Changing a minibinder against a Kitasatospora DUF4259 protein

The target was a DUF4259 domain-containing protein from Kitasatospora, possibly a single domain of it.

Target sequence: MGTWGTGLYTDDTACDVRDAFRDALRAGADAQEAEARVLDAFAEELADPDERAVVRLALADTQSRLGRLTPSARREALALLDAGGDLERHREAGAAEVRRRAAVLRRLRTRLEGPQPEPRPLPARRPTPAQAVPGSVYAYRARSGQPYLLRVVGLADVGCSTGPVVRFLDHPGPDLPDPAALAQIPERRHHPRWKRTEVVIRDDARAERDQAGLVLVGEHPVPPLTPSPNGRTASTWAELRTYLETRDDLARTTG

Starting binder sequence: SEYWRKVLEYLSGYKSIEARIKALEKMIEIAKEKMKKADGKNFKELWEKYNILKRIKRFYKRNF

Predicted complex (target, then binder):
């Protein structure tokens, strides 16, 4: 599998475009809506002449492999291939690398111009056997020693699965709270420098939570989760760790 | 990757996410210019670093 992607997908932007398109389809989008979401998410790269080709070529390649090539993606990718694709960025890697890249681009053109496969189903994401329980409170201790508390306030849809919704608690530290006091800790309010107040965790698994350094500190009842009018930002446990470390760094630099 | 960690450590000294993003944009420009002059293996190493820098920048833009 993935022989096309070997050359094209040496660029992480191309990988991210592929993943974003696939994730949109898994979330129920049709090909047109999934494309629109990708183009919106990569608008900055599309404005960069060095990156635009990668985004357009990866999108068209992914769509074609899935039997979901849109007329717009086909048209844009073929126009870029007519203009030389992204070969200029590879010129300094040597003649052999340029030839290999050109061969990848020629095969892509042939696929885009030829018959398209039937729409292929995407593998379903399998739910993990364990999920964080609503009412649980987890602590992440940043490298600075500062604890960050997260309350599981319920479950919500994320992609084609269900994931825990976590809210950040307003706990100054440095000590962990008494488990008996957890329910009284207020949730963080929206702030211009701390805009994110909650996330839904995609791909929730106990192993991923443990690897990210989340430690259960207690539980308390929570009311039923209400729908979010603006939707919820999705994150993995590992991405949440990086986010908390970054927030911790910023708070210490500013104070 | 060790480069990922080193970049995050370097960026931890900046006072805002906007300043981190500007520093990343400059690092990306430098990597692009070095790649124009690089050959063979050196190009591949710069390409890998360039990808890491782009990934960190997107992470900041999406999450902050």
């Amino acid at each position: 599998m993935g022989t096309w992607g070997t050359g094209l997908y040496t660029d992480d932007t191309a990988c991210d475009v592929r993943d974003a398109f696939r994730d949109a389809l898994r979330a129920g989008a049709d090909a047109q809506e999934a494309e629109a979401r990708v183009l919106d998410a990569f608008a900055e790269e599309l404005a960069d002449p060095d990156e635009r080709a990668v985004v357009r070529l990866a999108l068209a390649d992914t769509q074609s492999r899935l039997g979901r090539l849109t007329p717009s993606a086909r048209r844009e990718a073929l126009a870029l291939l007519d203009a030389g694709g992204d070969l200029e960025r590879h010129r300094e890697a040597g003649a052999a690398e340029v030839r290999r890249r050109a061969a990848v681009l020629r095969r892509l053109r042939t696929r885009l111009e030829g018959p398209q496969p039937e729409p292929r189903p995407l593998p379903a994401r399998r739910p993990t056997p364990a999920q964080a329980v609503p009412g649980s409170v987890y602590a992440y201790r940043a490298r600075s020693g500062q604890p960050y508390l997260l309350r599981v306030v319920g479950l919500a849809d994320v992609g084609c699965s269900t994931g825990p919704v976590v809210r950040f608690l307003d706990h100054p530290g440095p000590d962990l709270p008494d488990p008996a006091a957890l329910a009284q800790i207020p949730e963080r309010r929206h702030h211009p420098r701390w805009k994110r107040t909650e996330v839904v965790i995609r791909d929730d698994a106990r192993a991923e939570r443990d690897q990210a350094g989340l430690v259960l500190v207690g539980e308390h009842p929570v009311p039923p989760l209400t729908p979010s009018p603006n939707g919820r930002t999705a994150s993995t446990w590992a991405e949440l760790r990086t986010y908390l470390e970054t927030r911790d760094d910023l708070a210490r630099t500013t104070g | 990757s060790e480069y990922w960690r080193k970049v995050l450590e370097y960026l931890s000294g900046y006072k805002s996410i906007e300043a981190r993003i500007k520093a990343l944009e400059k690092m990306i420009e430098i990597a692009k210019e070095k790649m124009k002059k690089a050959d063979g293996k050196n190009f591949k190493e710069l390409w890998e670093k360039y990808n890491i820098l782009k990934r960190i920048k997107r992470f900041y833009k999406r999450n902050f």

All structures and effects on binding described here were computed by a predictive model, and none was measured.

1. R55V/K61P was expected to reduce affinity sharply, and the model could not place the mutant reliably. In the parent sequence, both residues lay in the binder's third helix, where Arg55 formed salt bridges with the target's Asp12 and Asp16, and Lys61 with its Glu44. Neither valine nor proline can pair with an acid, and proline also disrupts helices, so either swap could have been responsible.

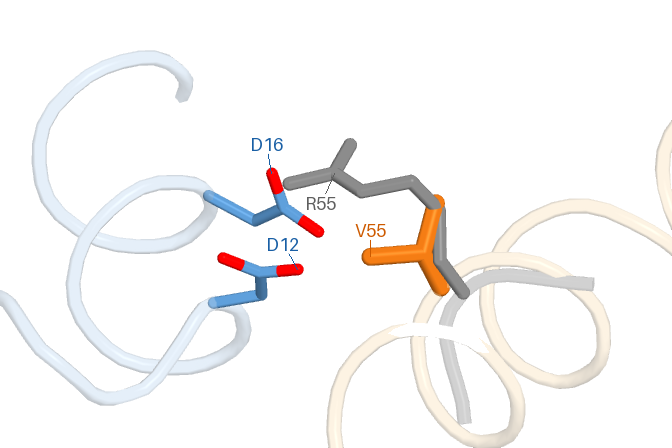
R55V laid onto the parent's pose near the target's Asp12 and Asp16, with the old side chain gray, the new one orange and target residues blue. Throughout, dashed lines are the polar contacts of just the one model drawn; the text goes by what most predictions agree on, which may be fewer bonds.

2. With I17M/R20H/R55Y/F59M, the binder was far less likely to bind, by the model, and its position became uncertain. The swaps removed Arg55 again, along with Arg20, a second-helix residue paired with the target's Asp249. They also took away the ring of Phe59, which had rested against the target's Thr242 and Tyr243. Ile17 had been marginal, so lost charge and aromatic packing seemed the likelier causes.

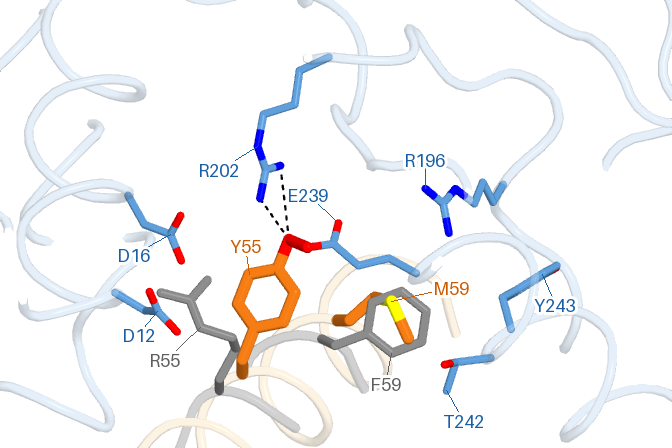
F59M and R55Y, with target residues including Asp12, Asp16, Thr242 and Tyr243.

3. S12H/N51R was expected to reduce affinity, and no dependable arrangement of the chains emerged. The binder's Ser12, in the first helix, had touched the target's Asp249. Asn51, in the third, had hydrogen-bonded to the target backbone at Thr10 and Asp12. Arginine might seem a good match for this acidic stretch, but it may have been too long for such a close fit. The histidine could also have contributed.

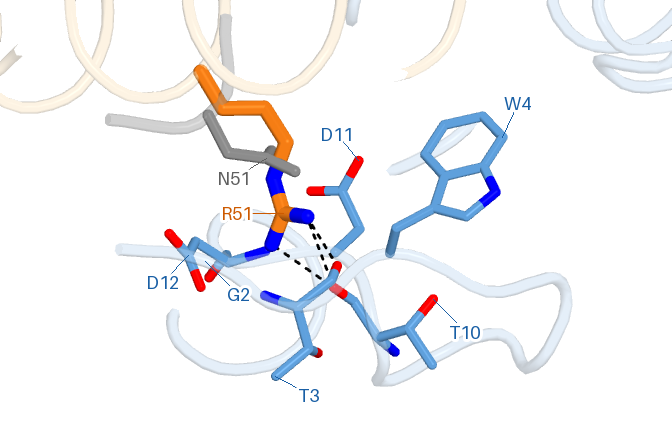
N51R, with the target's Trp4, Thr10, Asp11 and Asp12 among the residues drawn.

4. A large drop in affinity was predicted for F43L/W47Q/K54Y/R58D, which the model could not dock with confidence. All these swaps fell along the third helix. Phe43 had leaned on the target's Ala93, and Trp47 on its Asp11 and His90. Lys54 had paired with the target's Asp11 and Glu51, and Arg58 with its Asp16 and Glu45. Besides stripping rings and positive charges from this face, the mutant put an aspartate among acids that probably repelled it.

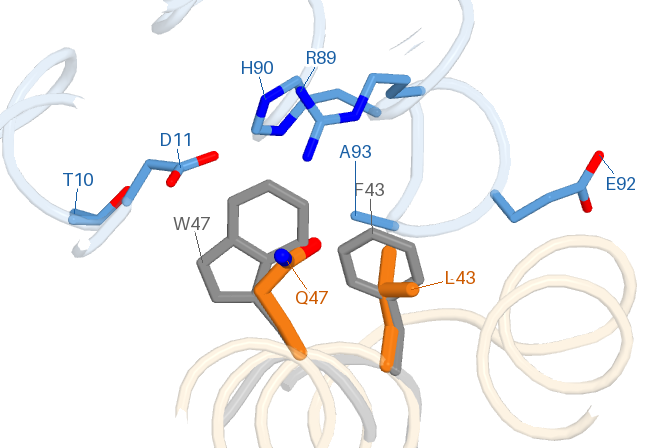
W47Q and F43L laid onto the parent's pose, near the target's Thr10, Asp11, His90 and Ala93.

5. The model rated K15S/R55Y/Y60I/F64W much less likely to bind and gave it no trustworthy placement. The binder's Lys15 and Tyr60 had only grazed the target, whereas its terminal Phe64 had nestled against the target's Tyr243, Thr246, Arg247 and Leu250. Tryptophan may have crowded that site, although the loss of Arg55's salt bridges offered an equally good explanation.

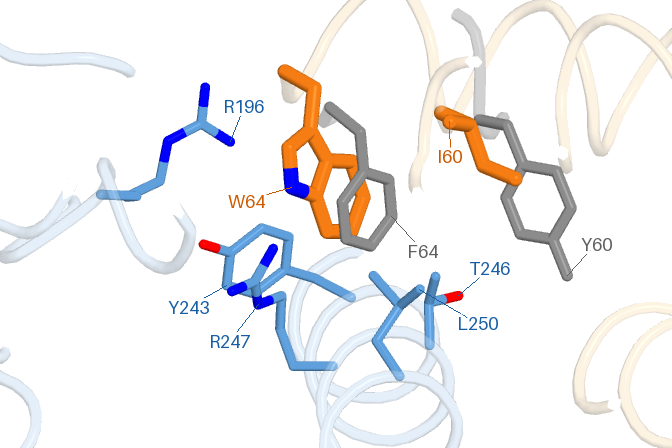
F64W and Y60I, with the target's Tyr243, Thr246, Arg247 and Leu250.

6. Y14W/F64Q was also expected to reduce affinity greatly, leaving the binding mode unresolved. Tyr14, in a binder loop, had merely brushed the target's Leu250 and Thr253. The more suggestive swap was at position 64, where a polar glutamine would be a poor substitute for a ring lying against the target's Tyr243 and Leu250, though it was not tested alone.

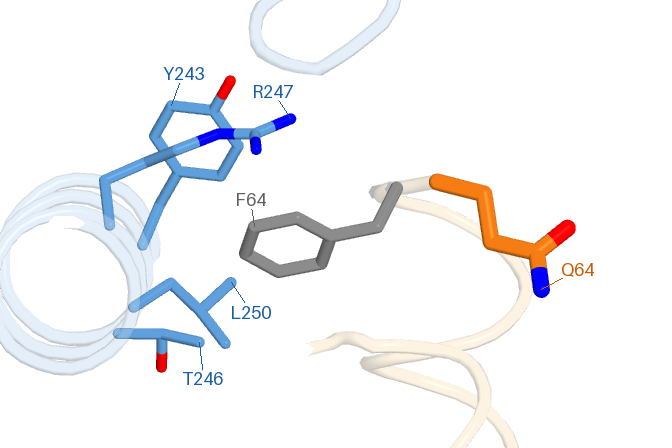
F64Q laid onto the parent's pose, beside the target's Tyr243, Thr246, Arg247 and Leu250.

7. F43Y/N51Q was expected to enhance affinity, and it became the parent sequence. Tyr43 kept the ring's contact with the target's Ala93, extended it to Glu92 and added a hydrogen bond to His90, which phenylalanine's side chain cannot make. Gln51 retained the hydrogen bond to the target backbone at Asp12, although both it and the binder's Trp47 lost those to Thr10. The new hydroxyl was a plausible source of the gain, but the swaps were not separated.

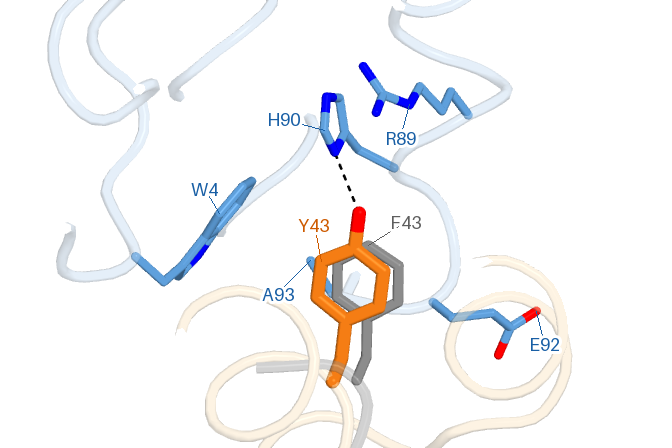
F43Y, with the target's Trp4, Arg89, His90, Glu92 and Ala93.

8. K61R made the binder more likely to bind, by the model, and was carried forward. Near the end of the third helix, lysine had paired with the target's Glu44, whereas arginine engaged both Glu44 and Glu45. Its broad guanidinium group probably suited the adjacent acids better. The binder's Arg58 also gained a salt bridge to the target's Glu51. Here the credit belonged to a single swap.

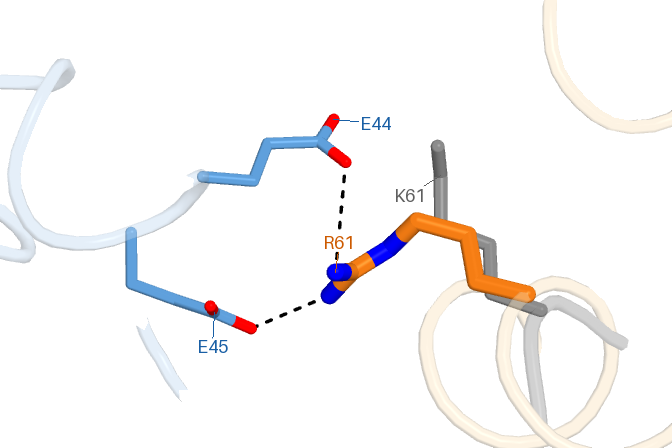
K61R, with the target's Glu44 and Glu45.

9. L8E left predicted affinity about the same and was not kept. In the binder's first helix, Leu8 had been at the fringe of the target's Thr242 and Asp249. Glutamate formed a salt bridge with the target's Arg241 and a hydrogen bond with Thr242, while some packing elsewhere was lost. An exposed salt bridge may do little more than repay the cost of displacing water.

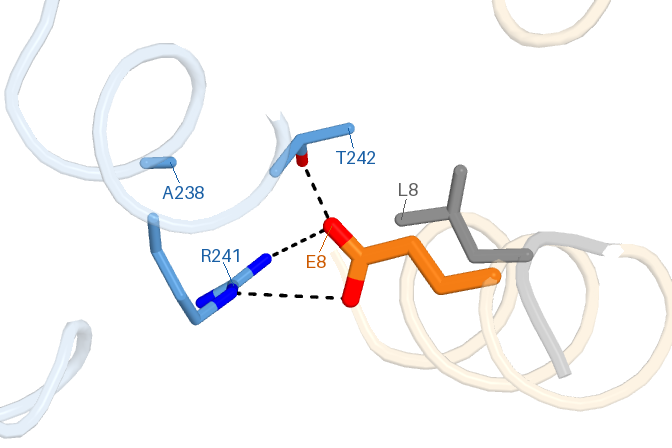
L8E, with the target's Ala238, Arg241 and Thr242.

10. For E9F/K36R/D39N/I56T, the model predicted enhanced affinity, making this mutant the new parent sequence. Asn39, in the loop before the third helix, made a backbone hydrogen bond with the target's Glu92, and removing aspartate's charge may have eased that approach. Phe9 only skimmed the target's Arg143, Arg36 stayed at the edge of Glu92, and Thr56 had no lasting partner. Elsewhere, the binder's Lys44 met the target's Gly2, and its Tyr60 hydrogen-bonded to Thr246. No individual swap could be credited.

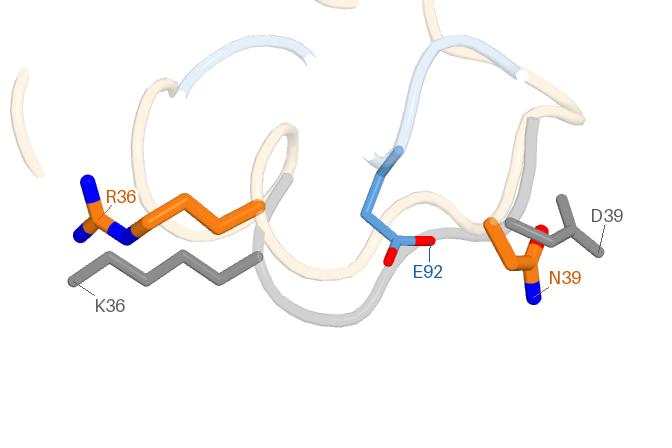
D39N and K36R, with the target's Glu92.

11. R5D/Y50N/Q51K/K54Y was far less likely to bind, by the model. Lys51 took over the salt bridges that Lys54 had made with the target's Asp11 and Glu51, but it sat near the like-charged Arg89 and lost Gln51's hydrogen bond to the target backbone. Tyr54 contacted the target's Glu45, Asp48 and Glu51 without a charge to offer. Asn50 lost Tyr50's hydrogen bonds to the target's Glu51 and Arg89, while binder position 5 stayed uninvolved. Relocating the lysine apparently could not make up for these losses.

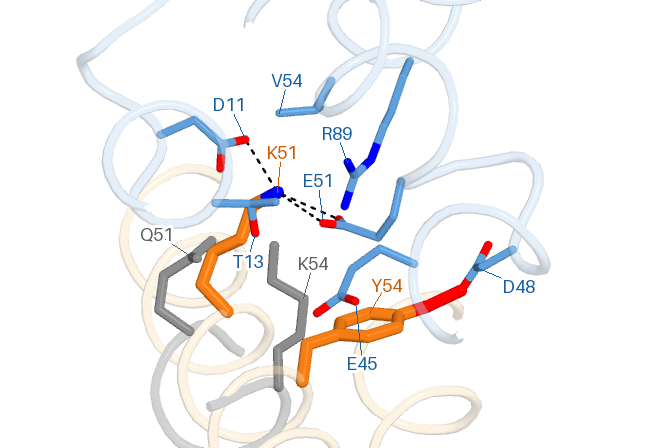
Q51K and K54Y, with target residues including Asp11, Glu45, Asp48, Glu51 and Arg89.

12. Little change in affinity was expected from L8E/Y10F, so the parent sequence stayed. Leu8 by now rested against the target's Glu245, and glutamate gave up that contact without finding a stable replacement. Binder position 10 had no consistent partner with either ring. This part of the first helix seemed to contribute little.

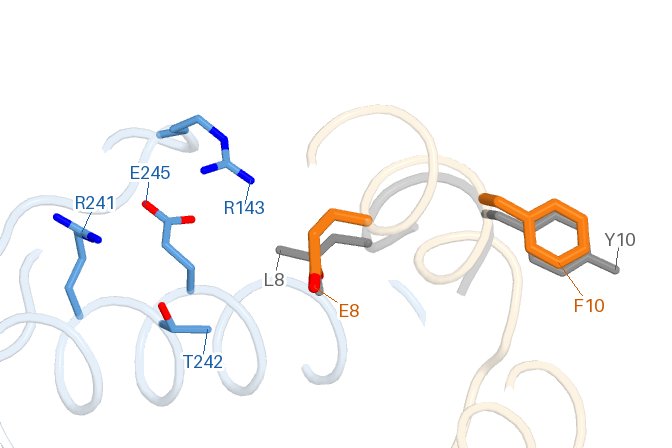
L8E and Y10F, with the target's Arg143, Arg241, Thr242 and Glu245.

13. S12M/R36E/W47F/Y60F was expected to reduce affinity substantially. Phe47 still met the target's Asp11 and His90 but, being smaller than tryptophan, no longer reached the target's Trp4. The binder's Lys44 also lost touch with the target's Gly2 and Thr3. Glu36 put a negative charge near the target's Glu92, Phe60 lost the hydrogen bond to Thr246, and Met12 gained contact with Asp249. A loosened hold on the target's amino terminus was one plausible cause.

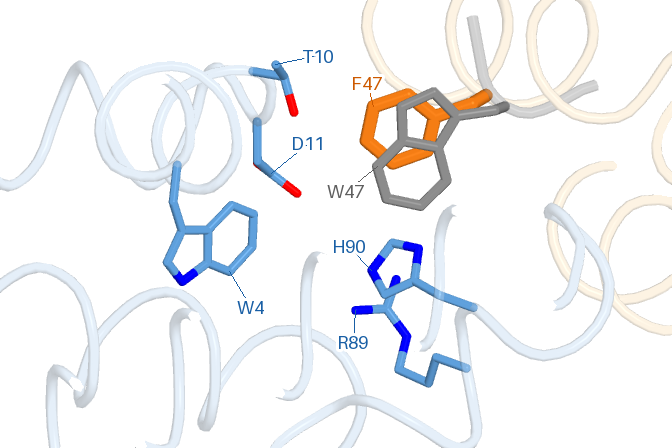
W47F, with the target's Trp4, Thr10, Asp11, Arg89 and His90.

14. By the model, Y14W/E25L/R61T/R62K was less likely to bind. Thr61 lost the salt bridges to the target's Glu44 and Glu45, the likeliest cause given the earlier result for K61R. Lys62 traded a hydrogen bond to the target backbone at Ala41 for new partners, including Glu239, but came near the positive Arg202. Trp14 remained peripheral, and Leu25 removed an unfavorable charge near the target's Glu44, evidently without compensating.

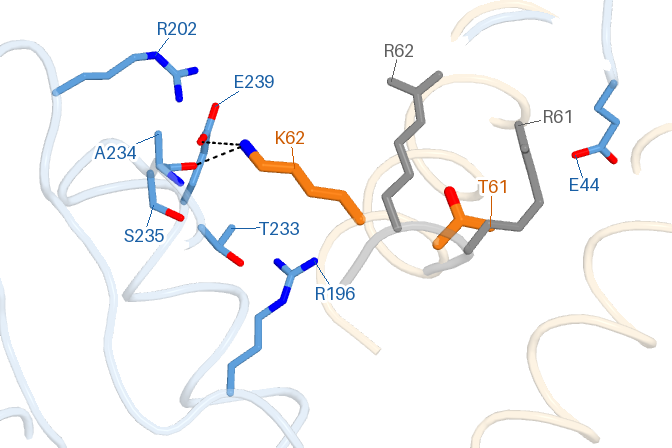
R62K and R61T, with target residues including Glu44, Arg202, Ala234 and Glu239.

15. L8E/Y60F was about as likely to bind as the parent sequence, by the model, and was set aside. Glu8 now paired with the target's Arg143 and Arg241, again without a net benefit. Phe60 stayed against the target's Thr246 but could not hydrogen-bond to it. The hydroxyl of Tyr60 therefore looked dispensable, and its loss was unlikely to explain mutant 13.

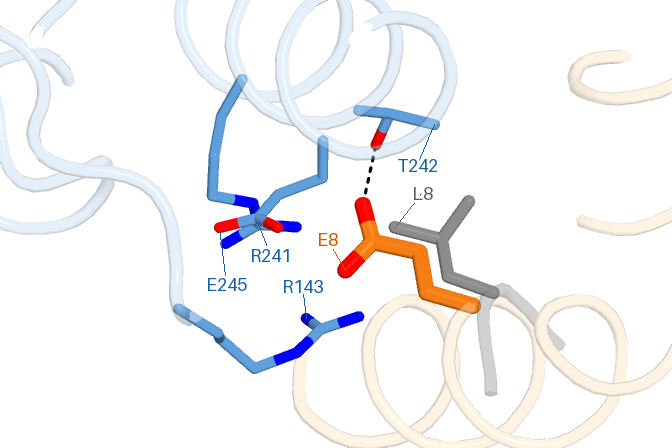
L8E, with the target's Arg143, Arg241, Thr242 and Glu245.

16. The model predicted greatly reduced affinity for K15L/E25H/Q51H/K54Q. Gln54 lacked lysine's salt bridges to the target's Asp11 and Glu51 and its hydrogen bond to Thr13. His51 lost the hydrogen bond to the target backbone at Asp12 and made only glancing contact. Leu15 gained a contact with the target's Thr253, and His25 lay loosely by Glu44. As in mutant 11, disturbing binder positions 51 and 54 together appeared costly.

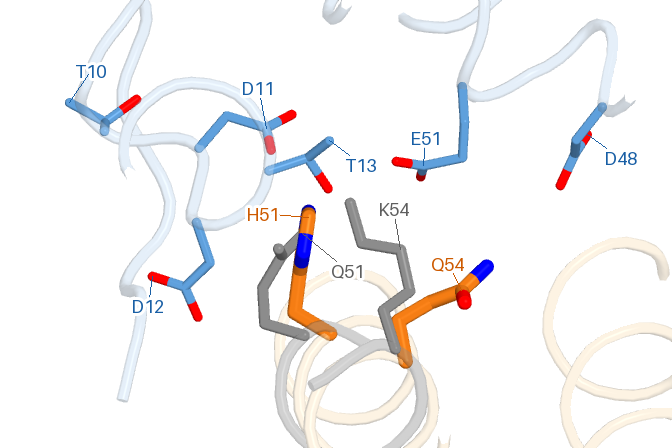
Q51H and K54Q, with target residues including Asp11, Asp12, Thr13 and Glu51.

17. I17Y/E25D/K37S/K57Q was expected to reduce affinity, and the parent sequence was retained. Gln57 lost lysine's salt bridge to the target's Glu44, and Tyr17 met the target's Arg193 instead of Leu250. Asp25 and Ser37 had little contact. The binder's unchanged Lys54 also lost its links to the target's Asp11 and Thr13, so the swaps may have unsettled the third helix more widely.

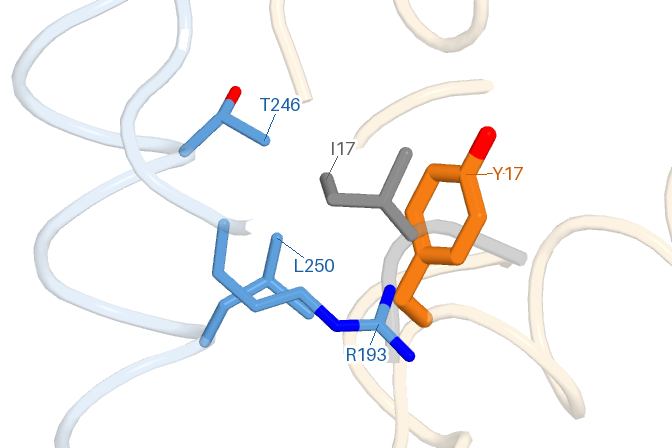
I17Y, with the target's Arg193, Thr246 and Leu250.

The best design overall was mutant 10, which carried E9F/K36R/D39N/F43Y/N51Q/I56T/K61R relative to the start. By the model, it was far more likely to bind than the starting design, and its interface was predicted with confidence.

Final binder sequence: SEYWRKVLFYLSGYKSIEARIKALEKMIEIAKEKMRKANGKNYKELWEKYQILKRTKRFYRRNF

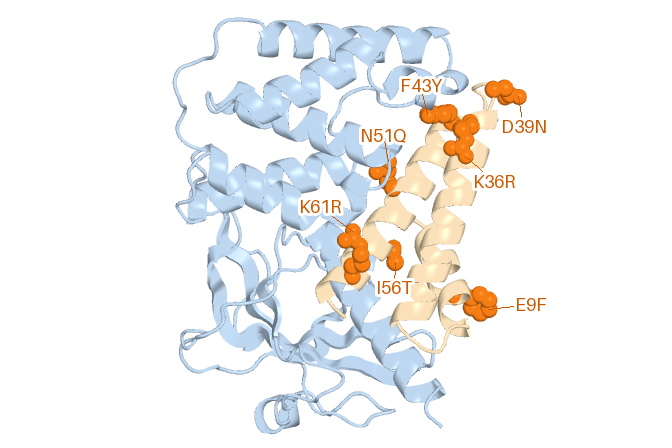
The whole final complex, with the target pale blue, the binder pale orange and side chains that differ from the start as orange spheres.

The predictions favored a third helix that presented positive charge to the target's acidic surface. That meant Lys54 for the target's Asp11 and Glu51, Arg55 for Asp12 and Asp16, Arg58 for Asp16, Glu45 and Glu51, and Lys57 for Glu44. At binder position 61, arginine was preferred to lysine. From the second helix, Arg20 and Lys32 added salt bridges to the target's Asp249 and to Asp48 and Asp50, respectively.

Aromatic residues flanked this charged core. At one end, the favored design placed Tyr43 and Trp47 against the target's Trp4 and His90, with Tyr50 beside Arg89. At the other, Phe59 and Phe64 lay against the target's Tyr243. Neutral amides suited binder position 51, by the target backbone at Asp12, and position 39, by Glu92, while positions 8 and 10 and the hydroxyl at 60 seemed to matter little.

The predictions argued against neutralizing or reversing the third helix's positive charges, replacing the amide at 51 with arginine, lysine or histidine, shrinking Trp47, or exchanging the rings at 59 and 64. Because those swaps came in combinations, each warning remained an inference about the individual position.